# Substitutions in a nanobody against the protease Prp

The starting design is a nanobody modelled against the strands and adjoining loops of Prp, a ribosomal processing cysteine protease from Lactobacillales. All structures and binding effects here come from computation rather than laboratory measurement.

Target: MITGTFTRNNRGRIISIEITGHAGFGEEGEDIICAGISTLAYSVLNSIDSLAGFQPIVEIDEVEGGYLYAEMLEDLPQEKVNISQILLESLLVGFKTVKEEYPDYIKIRTINIEE

Starting nanobody: QVQLVESGGGLVQAGGSLRLSCAASGSISEIHVMGWYRQAPGKQREVVATSTSSGYAYYADSVKGRFTISRDNDKNTVDLQMNNLKPEDTADYYCRALIIRSDGSAGEYWGQGTQVTVSS

Modelled complex:
């Protein structure tokens, strides 16, 4: 089970993502799904650096895998916010797409900050 | 309902150590992330260190190897051990948390700050 947690601020902007969990024991399908989700996440984070022009706060478990946390920077120019939000929303679309086809492997959690 | 209270700031000589502590209290279901930020006079507030509920920690490059964040999920506390302090570490230090309250609603919370002054 892979869990993607998307936290939104009170203006609806995604301010952080957390991806936890493993595909399990190398069972066919689970490994491919984990690889797909990981590739989507890395692509988005690298795209924020390359296209929006800033590096998010990122923590990855490179040793065991199965953990990624990323947090957007404060006080960015609106242009960088716009680009990064499109990229973060595309990641959420990717999670929903995979969940629709593989509902037993993906959980999506949204935290909406109200104040 | 939810409050963050920092402690541990003060005046210290360069090379010295301080330990900051932050306690979250109130109607809390979950603390998603807890951490420390700082703001020096005339500068923007910056991240120092954060810890997620999964136990993973992030450190700003300027503090790696000198600062250690630790989190106690049973006590809802986060501590920042600051070693080998430098004058450039002088700032107001703020605790921040993303908290899911007992009623299921979420919020971002900040403490009042604690001043750290590092003298040469």
């Amino acid at each position: 089970m892979i869990t993607g947690t998307f936290t939104r601020n009170n203006r609806g902007r995604i301010i952080s993502i957390e991806i936890t969990g493993h595909a399990g024991f190398g069972e066919e399908g689970e490994d491919i799904i984990c690889a797909g989700i990981s590739t989507l996440a890395y692509s988005v984070l690298n795209s924020i650096d390359s296209l929006a022009g800033f590096q998010p706060i990122v923590e990855i478990d490179e040793v065991e895998g199965g953990y990624l946390y990323a947090e957007m920077l404060e006080d960015l120019p609106q242009e960088k916010v716009n680009i990064s939000q499109i990229l973060l929303e595309s990641l959420l679309v990717g999670f929903k797409t995979v969940k629709e086809e593989y509902p037993d492997y993906i959980k999506i959690r949204t935290i909406n900050i109200e104040e | 309902q939810v409050q963050l209270v920092e402690s541990g700031g003060g005046l210290v000589q360069a090379g010295g150590s301080l330990r900051l502590s932050c306690a979250a209290s109130g109607s809390i279901s979950e603390i998603h992330v807890m951490g420390w930020y700082r703001q020096a006079p005339g500068k923007q507030r910056e991240v120092v260190a954060t810890s997620t509920s999964s136990g993973y920690a992030y450190y700003a490059d300027s503090v790696k190897g000198r600062f250690t964040i630790s989190r106690d999920n049973d006590k809802n506390t986060v501590d920042l051990q600051m070693n080998n302090l430098k004058p450039e570490d002088t700032a107001d230090y703020y605790c921040r948390a993303l908290i899911i309250r007992s009623d299921g609603s979420a919020g971002e919370y900040w403490g009042q700050g604690t001043q750290v002054t590092v003298s040469s």

Numbering runs sequentially along each chain. The binder's CDR2 lies over the target's Ile57, Val58, Asp61, Tyr67 and Tyr69, while CDR3 reaches the target's Ile113 and Glu114. Binder residues Glu30, Arg45 and Arg96 form salt bridges with the target's Arg109, Glu74 and Glu71, respectively.

Each variant is made from the baseline, the best design so far. Substitutions are always in the binder.

## Threonine 52 to tyrosine, tyrosine 58 to glutamine

How does this pair change affinity for the target?

Result: It probably lowers it sharply, and no reliable pose emerges. In the baseline's CDR2, Thr52 hydrogen-bonds to target Tyr67 and rests on Tyr69, while Tyr58 covers target Ile57 and Val58. Crowding at 52 or lost nonpolar cover at 58 could be responsible.

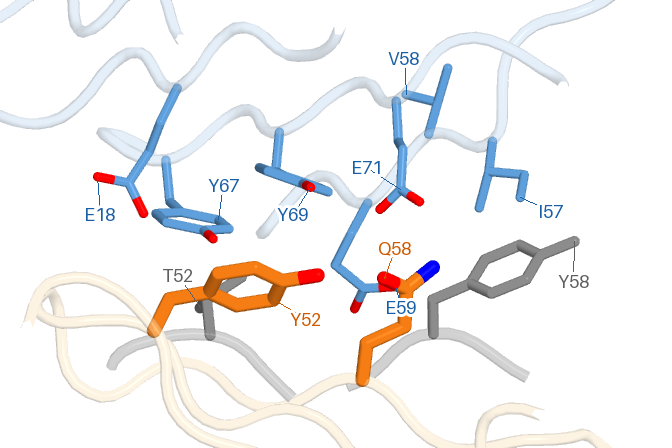
Tyrosine 52 and glutamine 58 near target Ile57, Val58, Tyr67 and Tyr69, with old side chains gray, new ones orange and target residues blue. Here and below, any dashes link polar atoms that lie close in one sampled model; a bond that most other predictions lack is treated as absent in the text.

## Serine 54 to methionine, tyrosine 58 to aspartate

Does this pair help or harm binding?

Result: It harms predicted binding. Met54 packs against target Tyr67, which serine only grazes. Asp58 still touches target Ile57 but loses Val58 and brings negative charge close to Glu59, a plausible source of repulsion.

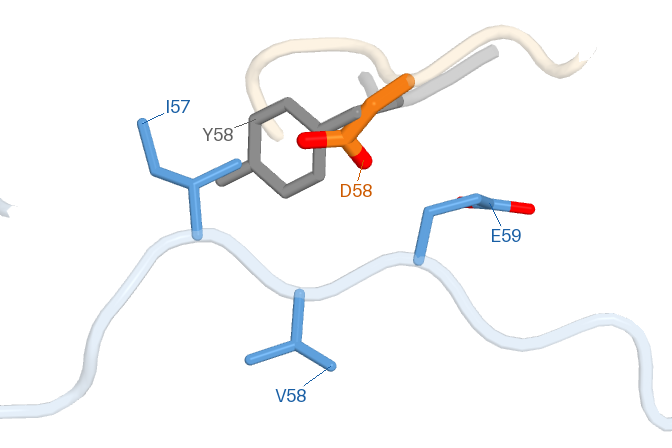
Tyrosine 58 to aspartate, with target Ile57, Val58 and Glu59.

## Histidine 32 to glycine, alanine 57 to lysine, glutamate 108 to alanine

Is this variant a tighter or looser binder than the baseline?

Result: Much looser by prediction, with no dependable placement. The substitutions remove the side chains through which His32 meets target Thr5 and Ile111, and Glu108 meets target Ile113. That loss may outweigh any attraction between Lys57 and nearby target Glu59.

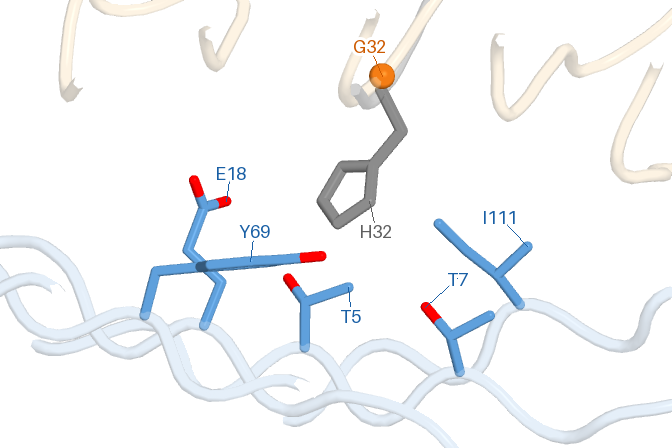
Histidine 32 to glycine, laid onto the baseline pose, with target Thr5 and Ile111.

## Threonine 52 to histidine, arginine 96 to histidine, alanine 106 to serine

Does this variant weaken or strengthen the association?

Result: Neither; predicted binding is about the same, although the pose differs. His52 adds a hydrogen bond to target Glu59, while His96 reduces the Glu71 salt bridge to a hydrogen bond. Ser106 trades a backbone bond with target Glu114 for bonds to Asn9 and Glu74 and contact with Ile15. Gains and losses may cancel, and the baseline stays.

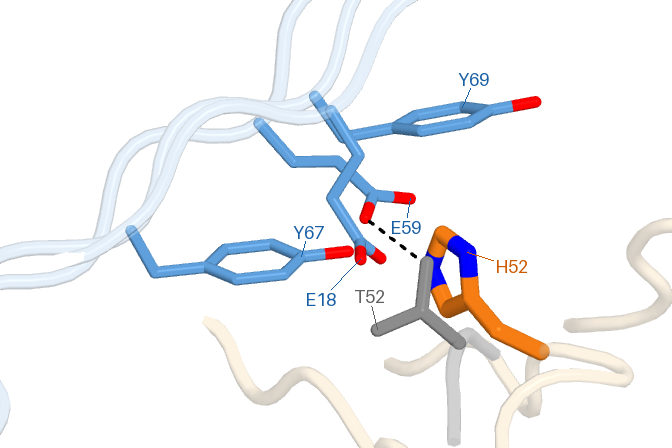
Threonine 52 to histidine, with target Glu59, Tyr67 and Tyr69.

## Tyrosine 56 to phenylalanine, glycine 107 to serine

What is the net effect on binding?

Result: A large predicted loss, leaving the pose uncertain. Phenylalanine lacks the hydroxyl with which Tyr56 can hydrogen-bond to target Asp61. Gly107 only brushes target Ile113, but a side chain there might disturb the shape of CDR3.

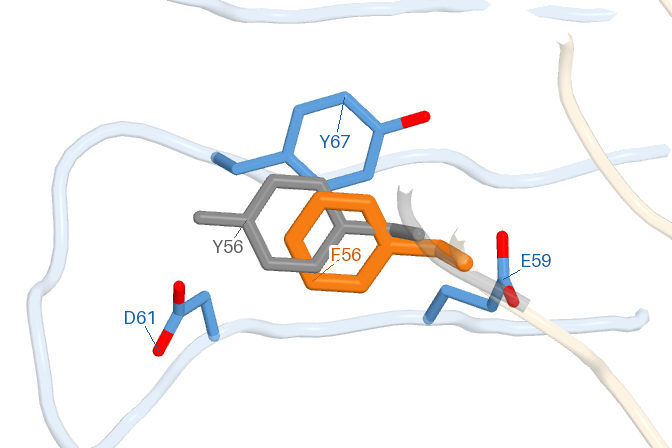
Tyrosine 56 to phenylalanine, with target Asp61 and Tyr67.

## Tyrosine 58 to arginine, arginine 96 to threonine

How does affinity respond to these substitutions?

Result: It probably falls steeply, and no convincing complex forms. Arginine replaces the ring on target Ile57 and Val58 with a flexible, charged chain, while threonine cannot preserve the salt bridge to target Glu71.

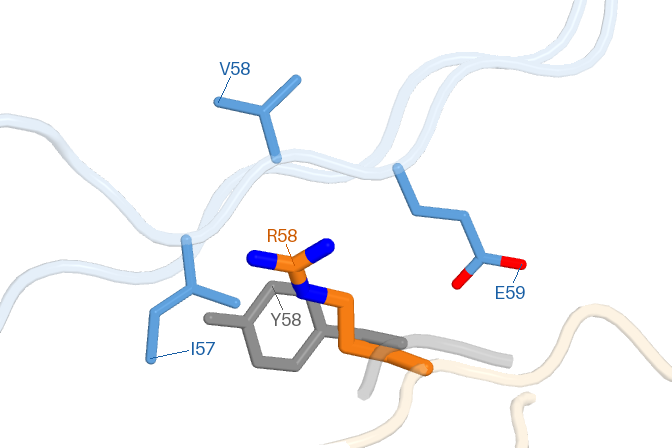
Tyrosine 58 to arginine, with target Ile57, Val58 and Glu59.

## Tyrosine 58 to arginine, leucine 98 to tyrosine

Do these substitutions help or harm?

Result: They greatly harm predicted binding, again without a trustworthy pose. Arg96 is intact here, so keeping it does not rescue this Arg58 variant. However, Leu98 lies against target Ile113, where a bulkier tyrosine may also fit poorly.

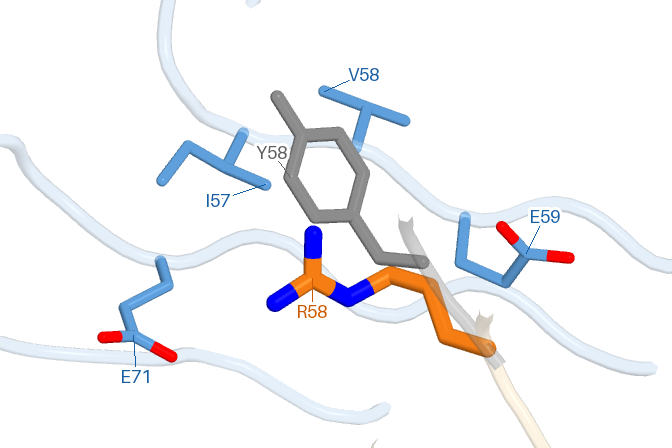
Tyrosine 58 to arginine, with target Ile57, Val58, Glu59 and Glu71.

## Histidine 32 to lysine, tyrosine 56 to histidine

Does this variant bind more tightly or more loosely?

Result: More loosely, in the model. His56 keeps tyrosine's contacts with target Asp61 and Tyr67. Lys32 gives up packing on target Thr5 and Ile111 for a salt bridge with Glu18, but sits near the positive Arg109, whose bridge to binder Glu30 disappears. That exchange may explain the decline.

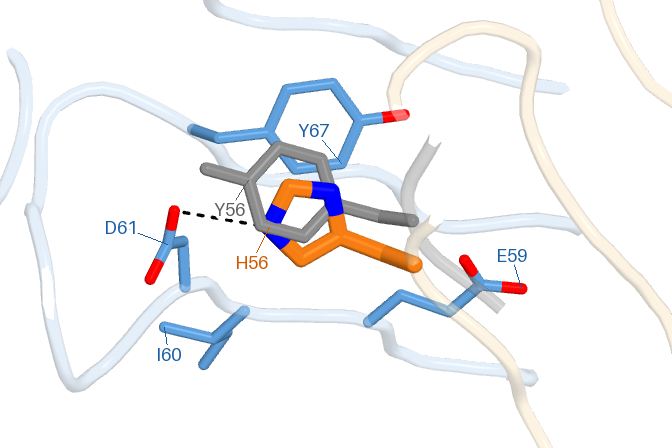
Tyrosine 56 to histidine, with target Glu59, Asp61 and Tyr67.

## Isoleucine 100 to aspartate, serine 105 to glutamate

Is the association weakened or strengthened?

Result: It is predicted to weaken greatly, and the binder finds no clear position. Both original CDR3 residues make only light contact. Asp100 would put charge beside the target's nonpolar Ile111, and Glu105 could repel target Glu114.

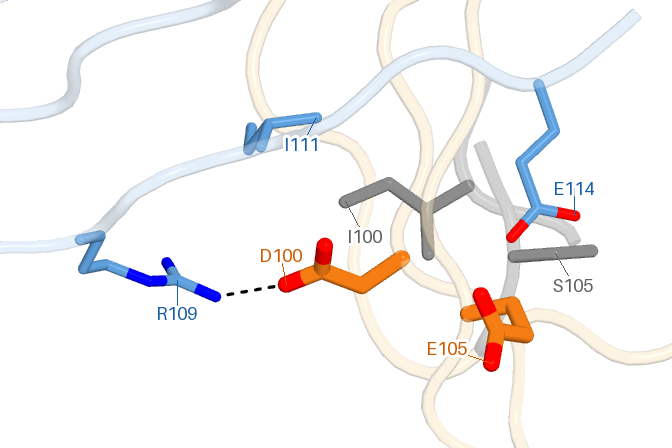
Aspartate 100 and glutamate 105, with target Arg109, Ile111 and Glu114.

## Glutamate 30 to glycine, glycine 107 to asparagine

What does this pair do to binding overall?

Result: It brings a large computed loss, with no reliable pose. Glycine removes CDR1's salt bridge to target Arg109, while asparagine adds bulk near target Ile113 and may restrict the CDR3 backbone.

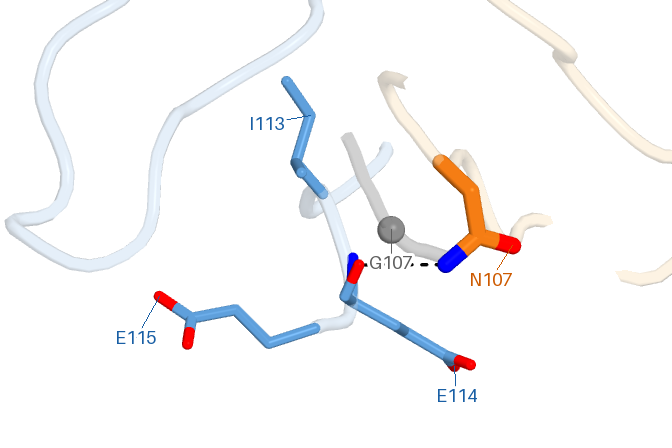
Glycine 107 to asparagine, with target Ile113, Glu114 and Glu115.

## Tyrosine 58 to methionine, isoleucine 100 to aspartate, glutamate 108 to methionine

How does this combination change affinity?

Result: It probably lowers it greatly, and the placement is unresolved. Methionine is nonpolar but lacks Tyr58's flat face for target Ile57 and Val58. Asp100 again brings charge toward target Ile111, and Glu108's contact with target Ile113 is also at stake, so no single cause stands out.

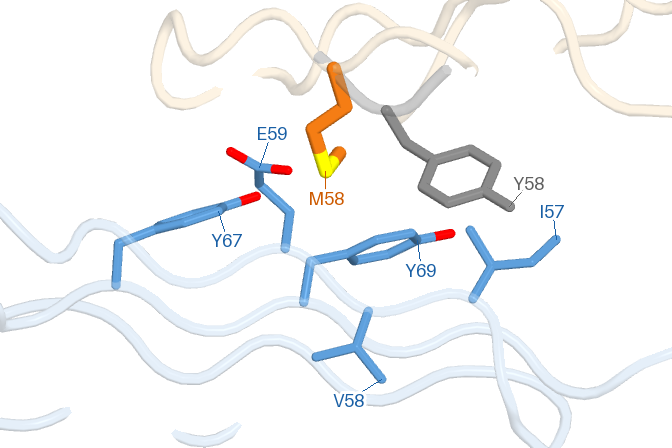
Tyrosine 58 to methionine, with target Ile57, Val58 and Glu59.

## Glutamate 30 to glycine, isoleucine 100 to proline

Is binding helped or harmed here?

Result: Badly harmed, by prediction, with no credible pose. Gly30 again forfeits the salt bridge to target Arg109. Proline constrains the backbone and could bend CDR3 away from target Ile111.

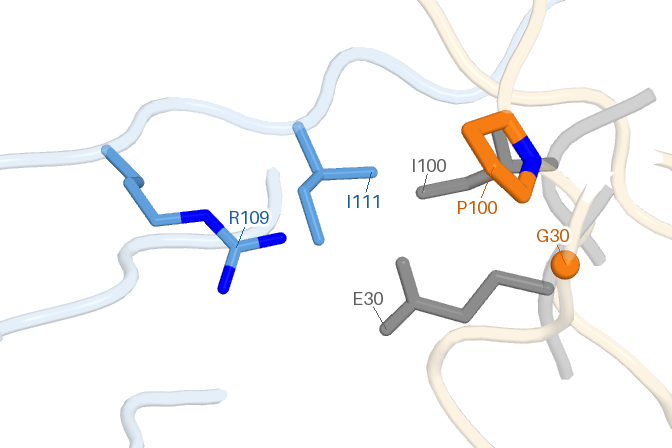
Proline 100 and glycine 30, with target Arg109 and Ile111.

## Tyrosine 56 to leucine, tyrosine 58 to glutamine, glycine 107 to alanine

Is this a tighter or looser binder than the baseline?

Result: Far looser in the model, which settles on no pose. CDR2 loses the rings that cover target Ile57, Val58, Asp61 and Tyr67, and leucine's side chain cannot hydrogen-bond to Asp61. Any separate cost of Ala107 is hidden.

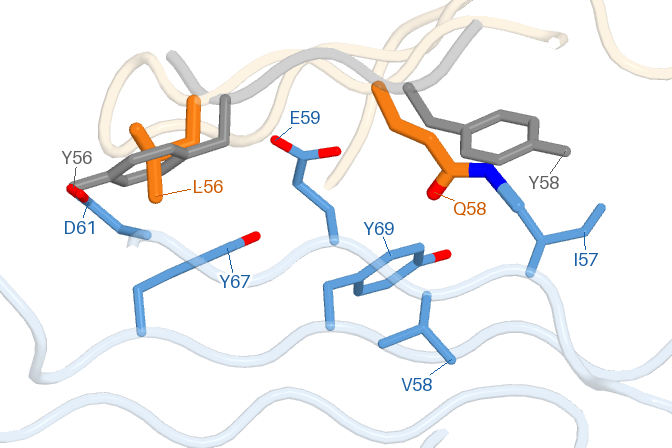
Leucine 56 and glutamine 58, with target Ile57, Val58, Asp61 and Tyr67.

## Serine 54 to aspartate, arginine 96 to proline

Does this pair weaken or strengthen the association?

Result: It weakens the predicted association severely, leaving no dependable pose. Asp54 would sit near the like-charged target Glu18. Pro96 removes the salt bridge to target Glu71 and may distort the base of CDR3.

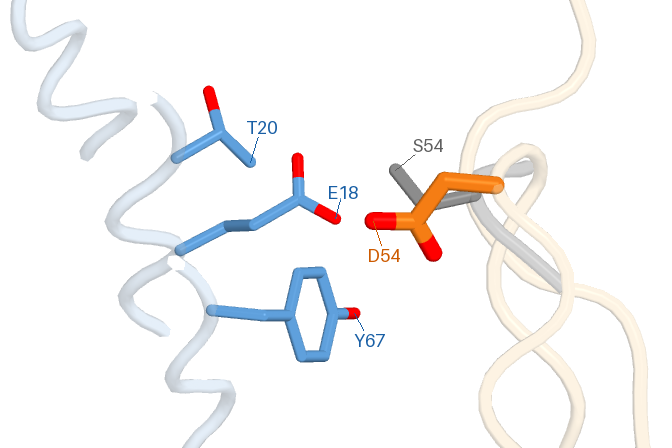
Serine 54 to aspartate, laid onto the baseline pose, with target Glu18, Thr20 and Tyr67.

## Threonine 52 to histidine, alanine 106 to glycine

What is the net effect of this pair?

Result: A predicted gain, making this the new baseline. His52 keeps threonine's contacts, adds packing on target Tyr67 and hydrogen-bonds to Glu59, as binder Thr50 now does too. Gly106 bonds backbone to backbone with target Asn112 as well as Glu114, perhaps because glycine lets the chains approach more closely.

Binder Tyr56 shifts its hydrogen bond from target Asp61 to the Ile60 backbone. Binder Tyr58 and Leu98 lose their packing on target Ile57 and Ile113, respectively.

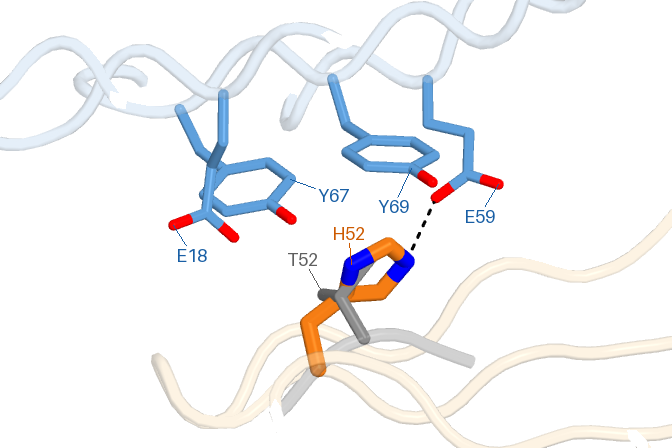
Threonine 52 to histidine, with target Glu59, Tyr67 and Tyr69.

## Histidine 52 to serine, serine 54 to glycine, isoleucine 100 to valine

How do these substitutions change affinity?

Result: They probably raise it, and all three carry forward. Ser52 retains the hydrogen bonds to target Glu59 and Tyr67 and adds a backbone bond to Glu59. Gly54 replaces packing on target Tyr67 with a backbone bond, while Val100 preserves packing on target Ile111.

Binder Ser53 now bonds to target Glu18, and binder Tyr56 and Tyr58 regain target Asp61 and Ile57, although binder Tyr37 loses its bond to target Glu71. Smaller side chains may let CDR2 settle closer.

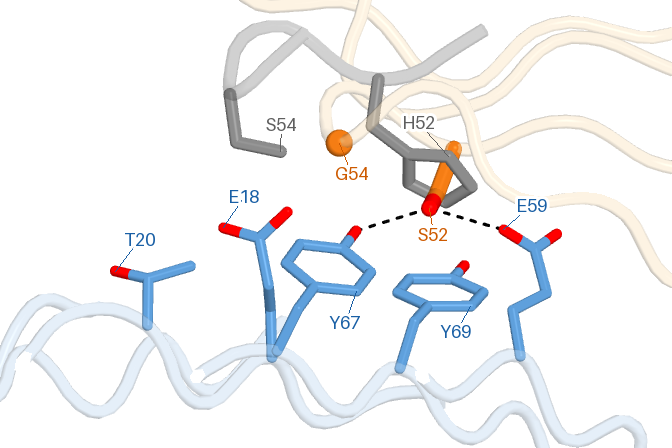
Serine 52 and glycine 54, with target Glu18, Glu59, Tyr67 and Tyr69.

## Serine 52 to alanine, serine 105 to arginine

Does this pair help or harm binding?

Result: It helps predicted binding, and both substitutions are kept. Ala52 gives up serine's side-chain hydrogen bonds but retains the backbone bond to target Glu59 and packing on Tyr69. Binder Ser51 gains a backbone bond to target Glu59. Arg105 adds a salt bridge to its contact with target Glu114, though binder Arg101 loses a bond to that residue's backbone. The charge pairing plausibly contributes, but it is not tested alone.

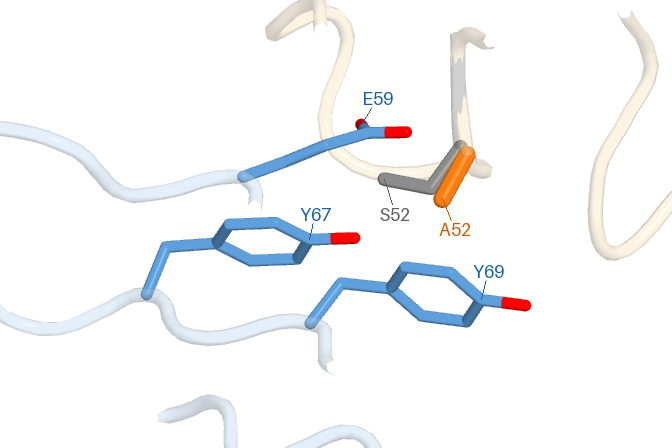
Serine 52 to alanine, with target Glu59, Tyr67 and Tyr69.

## What the target wants from a binder

The best design carries Ala52, Gly54, Val100, Arg105 and Gly106. It is predicted to bind far better than the start, with a confidently modelled interface.

Final nanobody: QVQLVESGGGLVQAGGSLRLSCAASGSISEIHVMGWYRQAPGKQREVVATSASGGYAYYADSVKGRFTISRDNDKNTVDLQMNNLKPEDTADYYCRALIVRSDGRGGEYWGQGTQVTVSS

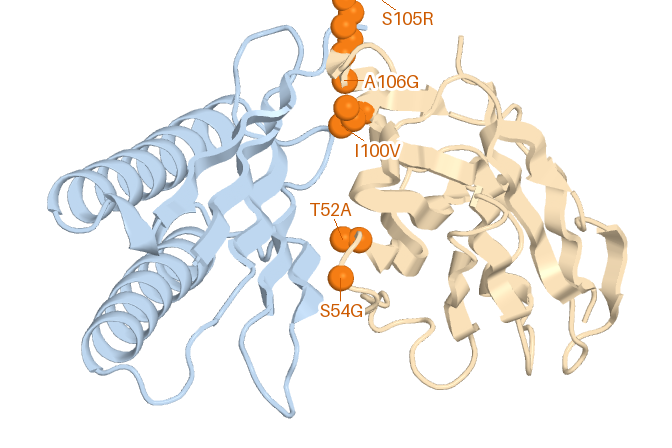
The whole final complex, with the target pale blue, the binder pale orange and side chains that differ from the start as orange spheres.

Because substitutions always come in groups, preferences at single positions are inferences. The predictions favor small residues at binder positions 52, 54 and 106, where the backbone hydrogen-bonds to target Glu59, Tyr67, and Asn112 and Glu114, respectively. They also favor tyrosines at 56 and 58, covering the target from Ile57 to Asp61. Target Ile111 suits histidine at binder position 32 and a branched nonpolar residue at 100.

Complementary charges surround this packing: binder Glu30 meets target Arg109, and binder Arg45, Arg96 and Arg105 meet target Glu74, Glu71 and Glu114.

The predictions argue against acidic residues at binder positions 54, 58, 100 and 105, lysine at 32, and proline at 96 or 100. Every variant that replaces Glu30, either CDR2 tyrosine at 56 or 58, or Gly107 fares worse, so the predictions favor leaving these in place.